# Reshaping a three-helix minibinder for a glutathione S-transferase

The target was a glutathione S-transferase from Alphaproteobacteria, possibly just one domain of it. The binder was a 63-residue minibinder. Here are the two chains.

Target sequence: MDHAGDGMDLFFTPDTCALASLIVCYDAGLDITLTPISFAKGAQKDEAYLAVNPKARVPALRFGPDILTETPAILAYLAQIAPEAALAPSDPMEFAQAQSFNAYLCSTVHVAHAHRMRGSRWVDGEAHLEALRRKVPQSVAHAFTYIEEHALRGPFVLGERYSICDPYLFTLANWMEGDGVDPAQFPRITAHRNQMAQRATVRRALAVEAEVRAALA

Starting binder: MIDLKSEFKEIVKYYKIKLDMMIKNGRDEDSIKETKELYDLYSEAYKTGKYDEELLDFFLSYF

In silico complex, binder last:
Amino acid sequence: MDHAGDGMDLFFTPDTCALASLIVCYDAGLDITLTPISFAKGAQKDEAYLAVNPKARVPALRFGPDILTETPAILAYLAQIAPEAALAPSDPMEFAQAQSFNAYLCSTVHVAHAHRMRGSRWVDGEAHLEALRRKVPQSVAHAFTYIEEHALRGPFVLGERYSICDPYLFTLANWMEGDGVDPAQFPRITAHRNQMAQRATVRRALAVEAEVRAALA
Amino acid sequence: MIDLKSEFKEIVKYYKIKLDMMIKNGRDEDSIKETKELYDLYSEAYKTGKYDEELLDFFLSYF
Repeated sequence: MDHAGDGMDLFFTPDTCALASLIVCYDAGLDITLTPISFAKGAQKDEAYLAVNPKARVPALRFGPDILTETPAILAYLAQIAPEAALAPSDPMEFAQAQSFNAYLCSTVHVAHAHRMRGSRWVDGEAHLEALRRKVPQSVAHAFTYIEEHALRGPFVLGERYSICDPYLFTLANWMEGDGVDPAQFPRITAHRNQMAQRATVRRALAVEAEVRAALA
Repeated sequence: MIDLKSEFKEIVKYYKIKLDMMIKNGRDEDSIKETKELYDLYSEAYKTGKYDEELLDFFLSYF
């Protein structure tokens, strides 16, 4: 269906992986409406939001009649509807490699991170939850070791060209300290994070995130 | 069902680890300040026994 002229709405919560989607919206030059979802108030479980995303998670992208969820899918879609921003390779195999990287972030890095406080998705009992928590520094560091040694191909994830992979890596790399992972172990990822923090679109996204955080408080 | 005291203890540990790591590695002052404010907030809640479920749910959104 034709989305020309339709409004675009990003449902997001400060300090979540949704920051990656917000950055890419700005990289793509898209005019978006942000709809904050307060987890503190349980808004992700409100009937109105469950009608948007029954998984009760952020991010979610609404564009006209369509709802798209899952960060790798949202980032790929944003790159596709803004080809002039050159946020993803046009070659099918190169595009597939970008998706492979973002799928790894989604399925391995984020899931390892989630075991810190969402262990009840996998185990019951305080002793088992504590065992999962104790493992997080190791499992997150292990996942970043692959990125540091094999996947980060240059100043950007895909090499010399900026892509939708870079905001996503930036967002998840900011979790290292809280997960008990020392950024000094990962000098290439850390340099990438510092470089990303200087980009105008990233600075804009962080400022908007801070404003939303204050408004939800 | 949820032991709020235990959950807040884990949150305080999270922010202490994060803050110490950020300072060690020279993170930008704004990020350190923000993390310290959160550490102080949850530490005060833990110290005074004021285990607000909205504060817990706010923290859990990070994961």

Every structure and every outcome described here was computed, not measured; they are plausible predictions that no experiment has checked.

The target's site was mixed. It offered acidic residues (D15, E126, E130, E177, D182), basic ones (K41, R116, R133, R213) and greasier ground around F39, A40, M117 and P183. Binder helix 1 ran across much of this. E10 paired with R116, K18 and M21 lay against E177, and K24 and N25 reached D182. From helix 2, E34 met R213. On helix 3, E54 paired with K41, while F59 and L60 covered M117. F63, at the tail, sat among H113, A114, R116 and M117.

## Y14A/R27K/F58M/S61Q

When Y14A/R27K/F58M/S61Q was introduced into the current lead, here still the starting design, predicted binding to the target was sharply weakened. Before the change, Y14 lay on the target's R116 and G178, R27 paired with E177, S61 rested on F39, and F58 made little contact. The model could not place the variant reliably. Alanine's small size may have cost the contact at 14, but four substitutions came together and none can be singled out. The lead stayed as it was.

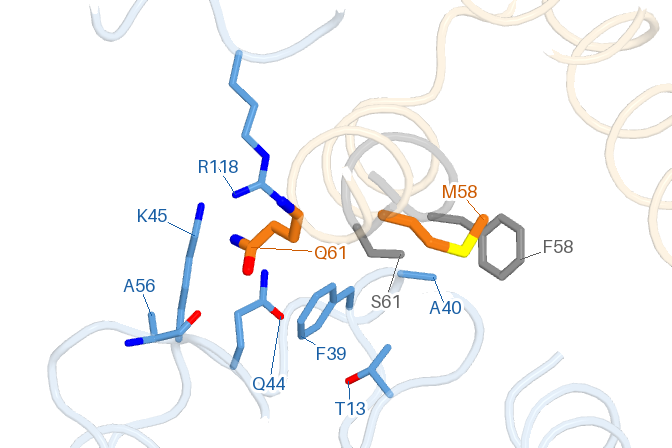
In this close-up of S61Q and F58M, the old side chains are gray, the new ones orange and the target residues, including T13, F39 and A40, blue. Each close-up shows one of several predicted models, with close polar atoms joined by dashes; a bond that most other predictions lack is treated as absent in the text.

## E10Q/Y14H/K18N/S61W

If you made E10Q/Y14H/K18N/S61W in this binder, predicted binding went down, and by a lot. E10 had formed a salt bridge with the target's R116, and K18 had lain against E177 and G178. No trustworthy pose emerged for the variant. Glutamine and asparagine carry no charge, so lost charge pairing may have contributed, though the four changes cannot be separated. None was kept.

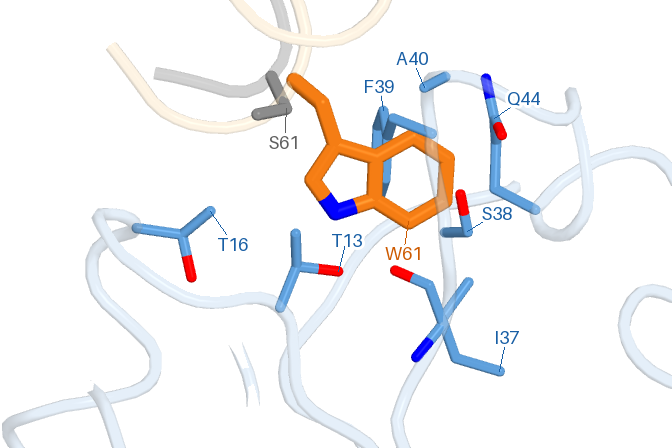
S61W laid onto the earlier design's pose, near target residues T13, F39 and Q44.

## S61Q

Against the current lead, S61Q on its own likely tied on binding. Serine had rested on the target's F39. Glutamine kept that contact, added packing on T13, and gained hydrogen bonds to D15 and to the backbone of P14. Those extra polar contacts perhaps only offset the cost of burying a longer polar chain. The tie also suggests that S61Q was not enough by itself to sink the first variant. The lead kept its serine.

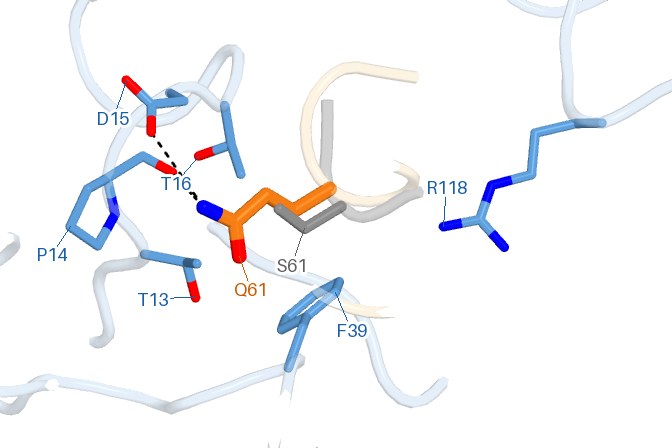
S61Q beside target residues T13, P14, D15 and F39.

## M21F/N25I/D57F/L60H

M21F/N25I/D57F/L60H likely disfavored complex formation, with a large predicted loss. In the lead, M21 lay across the target's E177, G180, D182 and P183, N25 hydrogen-bonded to D182, D57 touched A40, and L60 covered M117. The variant gave no dependable pose. Isoleucine's side chain cannot hydrogen-bond, so losing the link to D182 may have been part of the trouble. The combination hides each change's share, and all four were dropped.

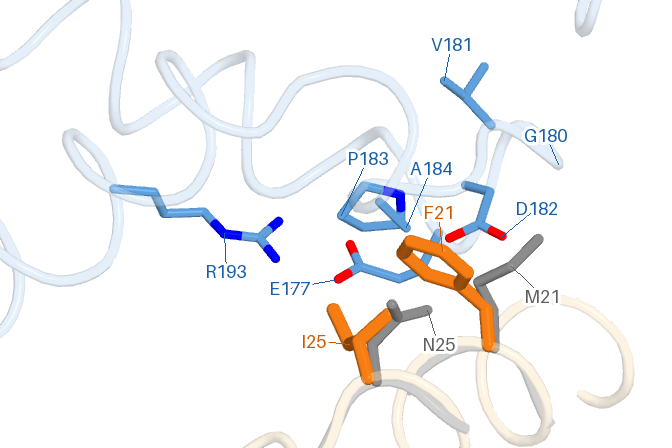
M21F and N25I laid onto the earlier design's pose, near target residues E177, D182 and P183.

## K18R

Under K18R, the predicted affinity of this binder did not move. Arginine lay on the target's E177 and G178 just as lysine had. Both side chains are positive, which probably explains why acidic E177 accepted either. Nearby, the salt bridge to the target's R133 passed from the binder's E7 to its E10. With nothing gained overall, lysine stayed in the lead.

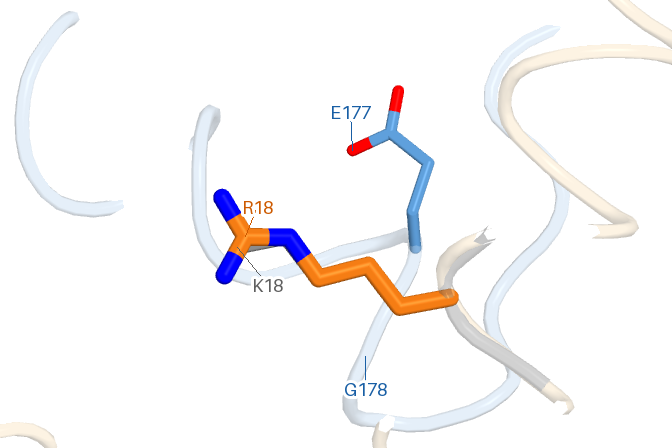
K18R against target residues E177 and G178.

## Y14R/M21R/M22Y/E54Q

When Y14R/M21R/M22Y/E54Q was introduced into the current lead, binding to the target was predicted to be greatly weakened. Y14 had sat on the target's R116, M21 and M22 on E177, and E54 had paired with K41. The model lost confidence in how the variant docked. An arginine at 14 would place positive charge near R116, a plausible source of repulsion, but the other three substitutions may matter as much. The lead was unchanged.

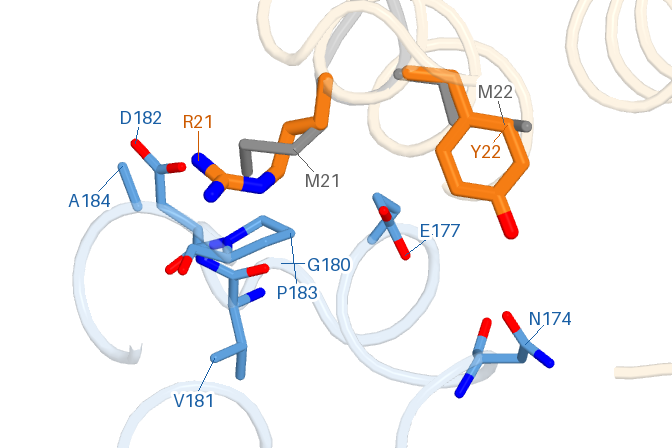
M21R and M22Y laid onto the earlier design's pose, near target residues E177, D182 and P183.

## Y62L

If you made Y62L in this binder, predicted binding stayed put. Tyrosine had packed on the target's D15, while its backbone hydrogen-bonded to H113. Leucine kept both contacts, and the only loss was F63's touch on A114. The aromatic ring and its hydroxyl therefore seem dispensable here. Tyrosine remained in the lead.

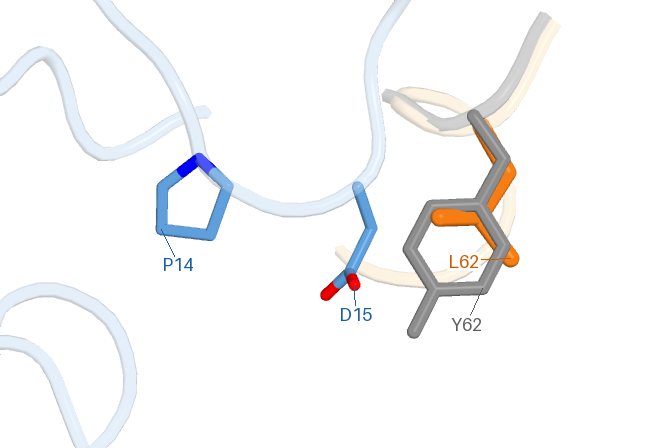
Y62L beside target residues P14 and D15.

## F58Q

Against the current lead, F58Q likely won on binding, by a clear margin. Phenylalanine had only grazed the target's D15 and A40, and glutamine only grazed P14, F39 and A40. Elsewhere, contacts were actually lost: E7 with R133, the E10 salt bridge with R116, and R27's packing on R193. The contact list does not explain the gain. Perhaps a polar side chain simply suits a position with so little target contact better than a greasy ring. Q58 was carried forward into a new lead.

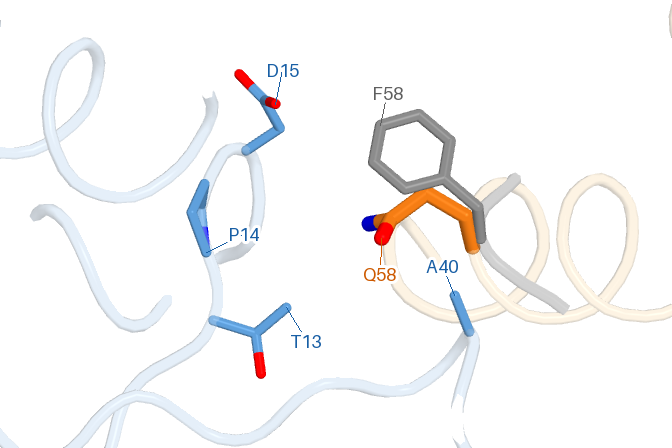
F58Q near target residues T13, P14, D15 and A40.

## L60E

L60E likely disfavored complex formation, and strongly. Leucine had packed on the target's M117, with its backbone hydrogen-bonded to R118. Glutamate kept both contacts, but the nearby salt bridge between E54 and K41 disappeared. A charged side chain is a poor partner for greasy M117, which may account for the drop. The lead held on to L60.

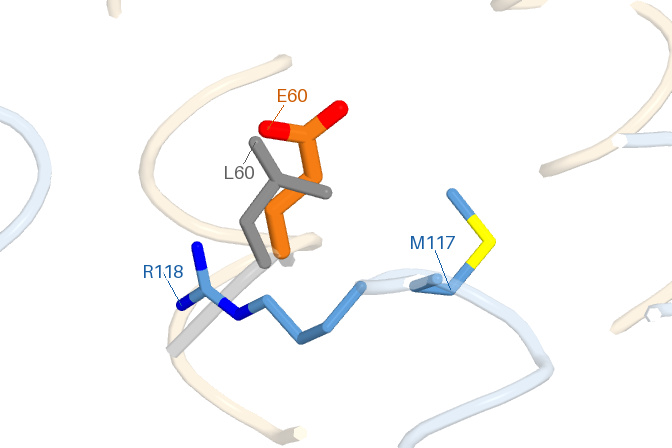
L60E against target residues M117 and R118.

## E7Y

Under E7Y, the predicted affinity of this binder moved far downward. In the new lead, E7 made only slight contact with the target's M117. Tyrosine packed on it properly, and R27, Q58 and L60 each gained a contact too, although E54 again lost its salt bridge with K41. On contacts alone this looks like a fair trade, so the size of the fall is largely unexplained. Glutamate stayed.

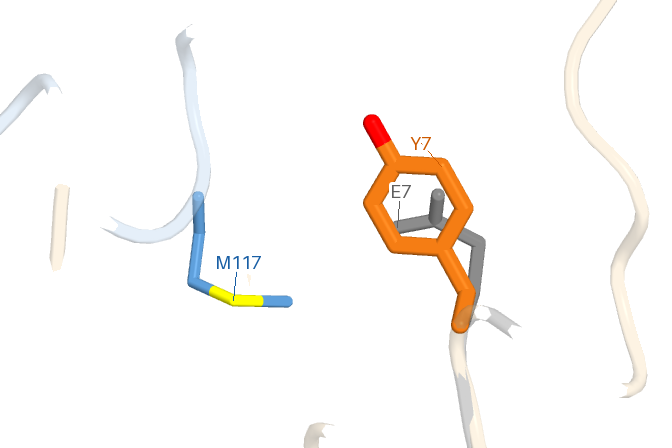
E7Y packed near target residue M117.

## K24N/E34D/E54I/S61Y

When K24N/E34D/E54I/S61Y was introduced into the current lead, predicted binding was severely weakened. Three salt bridges were at stake: K24 with the target's D182, E34 with R213, and E54 with K41. The variant yielded no pose worth trusting. Asparagine and isoleucine are uncharged and cannot rebuild the first and last of those pairs, a likely handicap. S61Y and E34D muddy the picture, and none of the four was adopted.

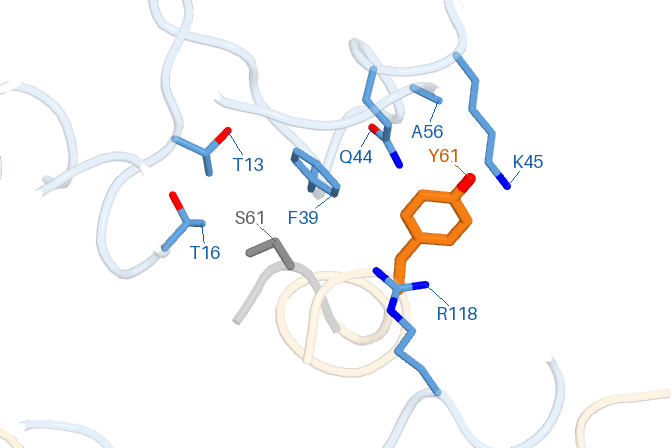
S61Y laid onto the earlier design's pose, near target residues T13, F39 and Q44.

## M21F/N25H/Q58L/S61N

If you made M21F/N25H/Q58L/S61N in this binder, binding was predicted to go down steeply. The lead's M21 covered the target's E177, G180, D182 and P183, N25 bonded to D182, and S61 sat on F39. Again the docking could not be modeled with confidence. Phenylalanine is bulkier than methionine and may fit less easily at 21. Yet M21F had now appeared twice, each time beside a change at N25, so the two remain entangled. The lead stood.

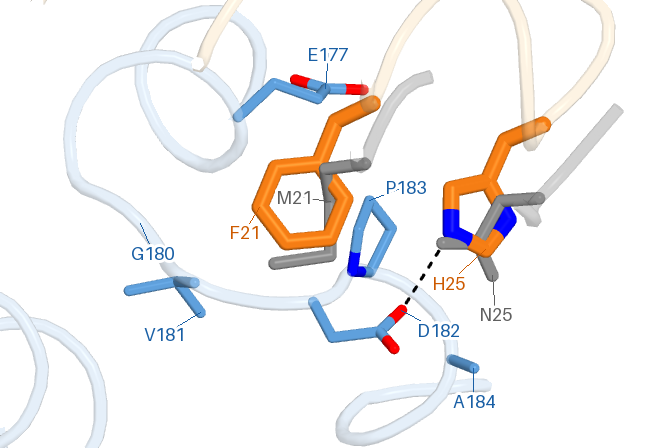
M21F and N25H near target residues E177, D182 and P183.

## D57N

Against the current lead, D57N likely tied on binding. Aspartate had packed on the target's A40, and asparagine did the same. The two are nearly equal in size, and A40 has no charge to answer, so the lost negative charge probably mattered little. Aspartate was retained.

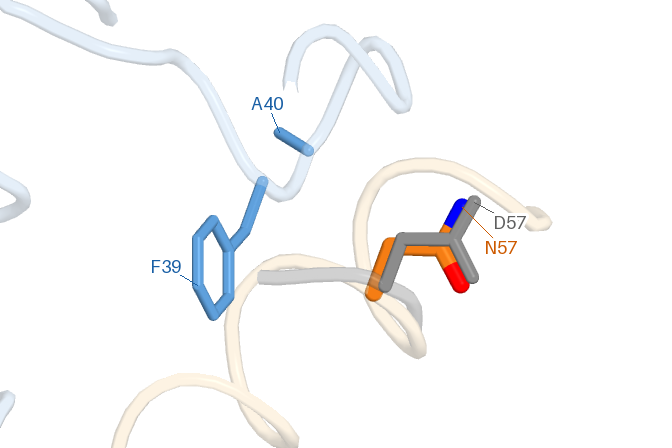
D57N beside target residues F39 and A40.

## K18N/F59Y/L60F/F63R

K18N/F59Y/L60F/F63R likely disfavored complex formation, again by a wide margin. F59 and L60 had covered the target's M117, and F63 had nestled among H113, A114, R116 and M117. The variant's pose was unreliable. Arginine at 63 would bring positive charge toward R116, which may have hurt, but the bundle does not isolate it. All four substitutions were discarded.

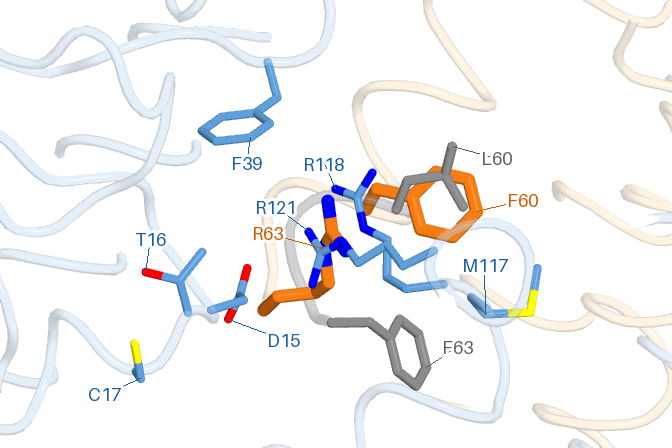
F63R and L60F laid onto the earlier design's pose, near target residues F39, M117 and R118.

## E10R

Under E10R, the predicted affinity of this binder moved sharply downward. In the lead, E10 packed on the target's M117 and R133 and formed a salt bridge with R133. With arginine, no convincing pose remained. This was a single substitution, so the fall belongs to it: reversing the charge probably turned attraction to R133 into repulsion. E10 stayed.

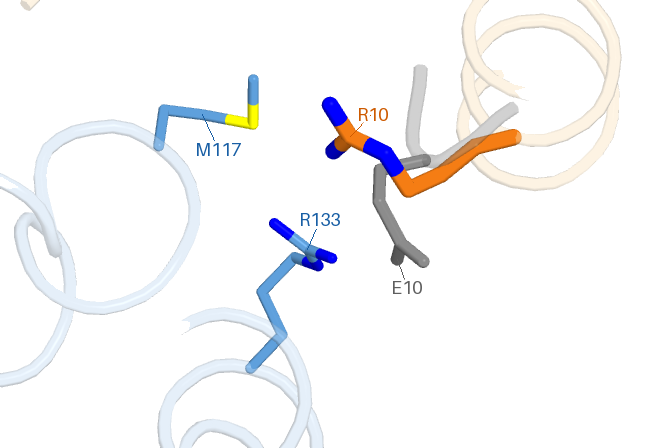
E10R near target residues M117 and R133.

## S6I/I17T/S61A/Y62M

When S6I/I17T/S61A/Y62M was introduced into the current lead, predicted binding was clearly improved. S6 had hydrogen-bonded to the target's E126, and I6 merely packed on it. T17 made the same faint contacts as I17, A61 still lay on F39, and M62 kept both the packing on D15 and the backbone hydrogen bond to H113. E10 regained its salt bridge with R116, which may have helped. The credit cannot be divided among the four. All were carried forward, alongside Q58.

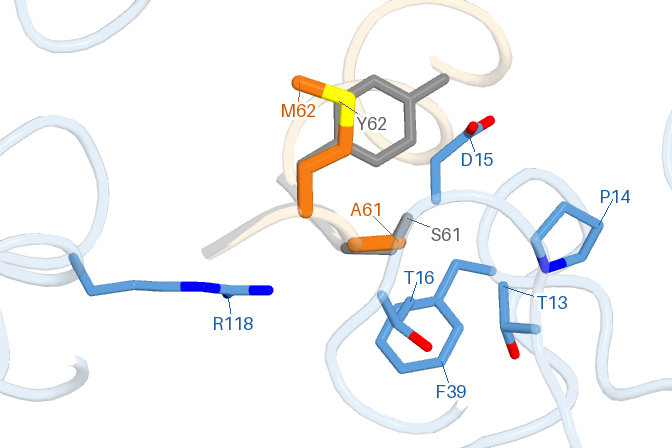
Y62M and S61A near target residues T13, D15 and F39.

## I6K/E10M/N25Y/A61T

If you made I6K/E10M/N25Y/A61T in this binder, predicted binding went down, a plain loss. K6 gained a salt bridge with the target's E126, and T61 stayed on F39. Y25 gave up D182 for P183, T190 and N194. M10 kept only its packing on R133, losing the salt bridges to R116 and R133. Uncharged methionine cannot replace those pairs, a likely cost, though the changes came together. The lead was left alone.

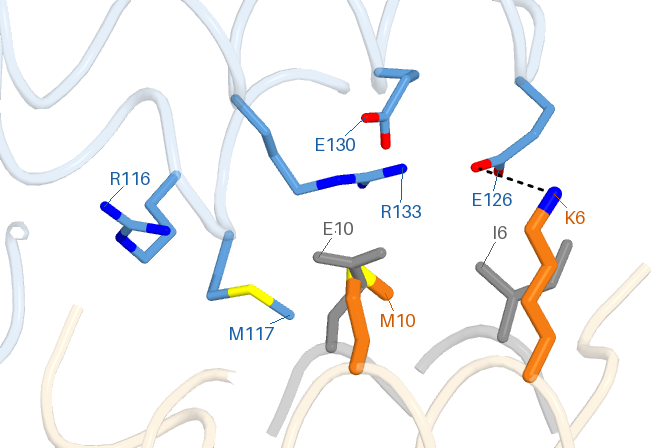
E10M and I6K near target residues R116, E126 and R133.

## The final binder

The best design was therefore the start plus F58Q and S6I/I17T/S61A/Y62M, predicted to bind far better than the start.

Final binder: MIDLKIEFKEIVKYYKTKLDMMIKNGRDEDSIKETKELYDLYSEAYKTGKYDEELLDQFLAMF

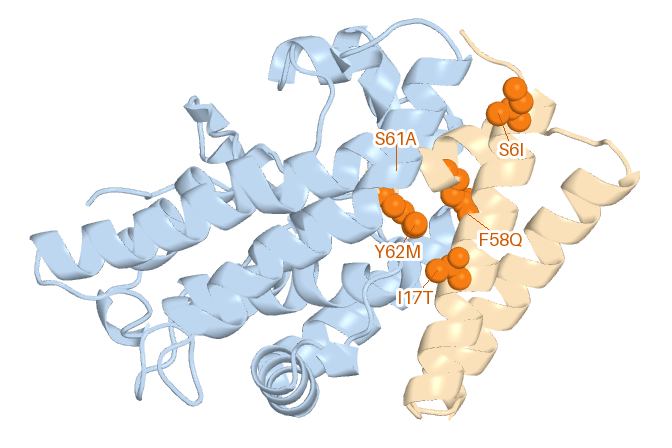
The whole final complex, with the target pale blue, the binder pale orange and the side chains that differ from the start shown as orange spheres.

## What this target wants from a binder

The predictions favor matching charge first. Position 10 should be acidic, facing the target's R116 and R133: arginine failed there alone, and glutamine and methionine failed in company. Position 18 accepts lysine or arginine beside E177. Keeping K24 for D182, E34 for R213 and E54 for K41 is sensible, though changes there were tested only in groups.

Next comes greasy cover. L60 belongs over M117, where glutamate was costly. F59 and F63 also look worth keeping, as do Y14, M21 and the hydrogen-bonding N25, with the caution that no variant isolated them. E7 should stay too, for reasons the contacts do not reveal.

Other positions are forgiving. Position 57 took aspartate or asparagine, and 62 took tyrosine or leucine, with methionine in a winning group. At 61, serine and glutamine tied and alanine joined that same group, whereas tryptophan and tyrosine appeared only in losing ones. Glutamine is favored over phenylalanine at 58. Isoleucine at 6 and threonine at 17 came as part of a package, so their separate worth is unknown.

What to avoid, then, is positive charge facing R116 and R133, a charged side chain over M117, and the assumption that more contacts mean tighter predicted binding.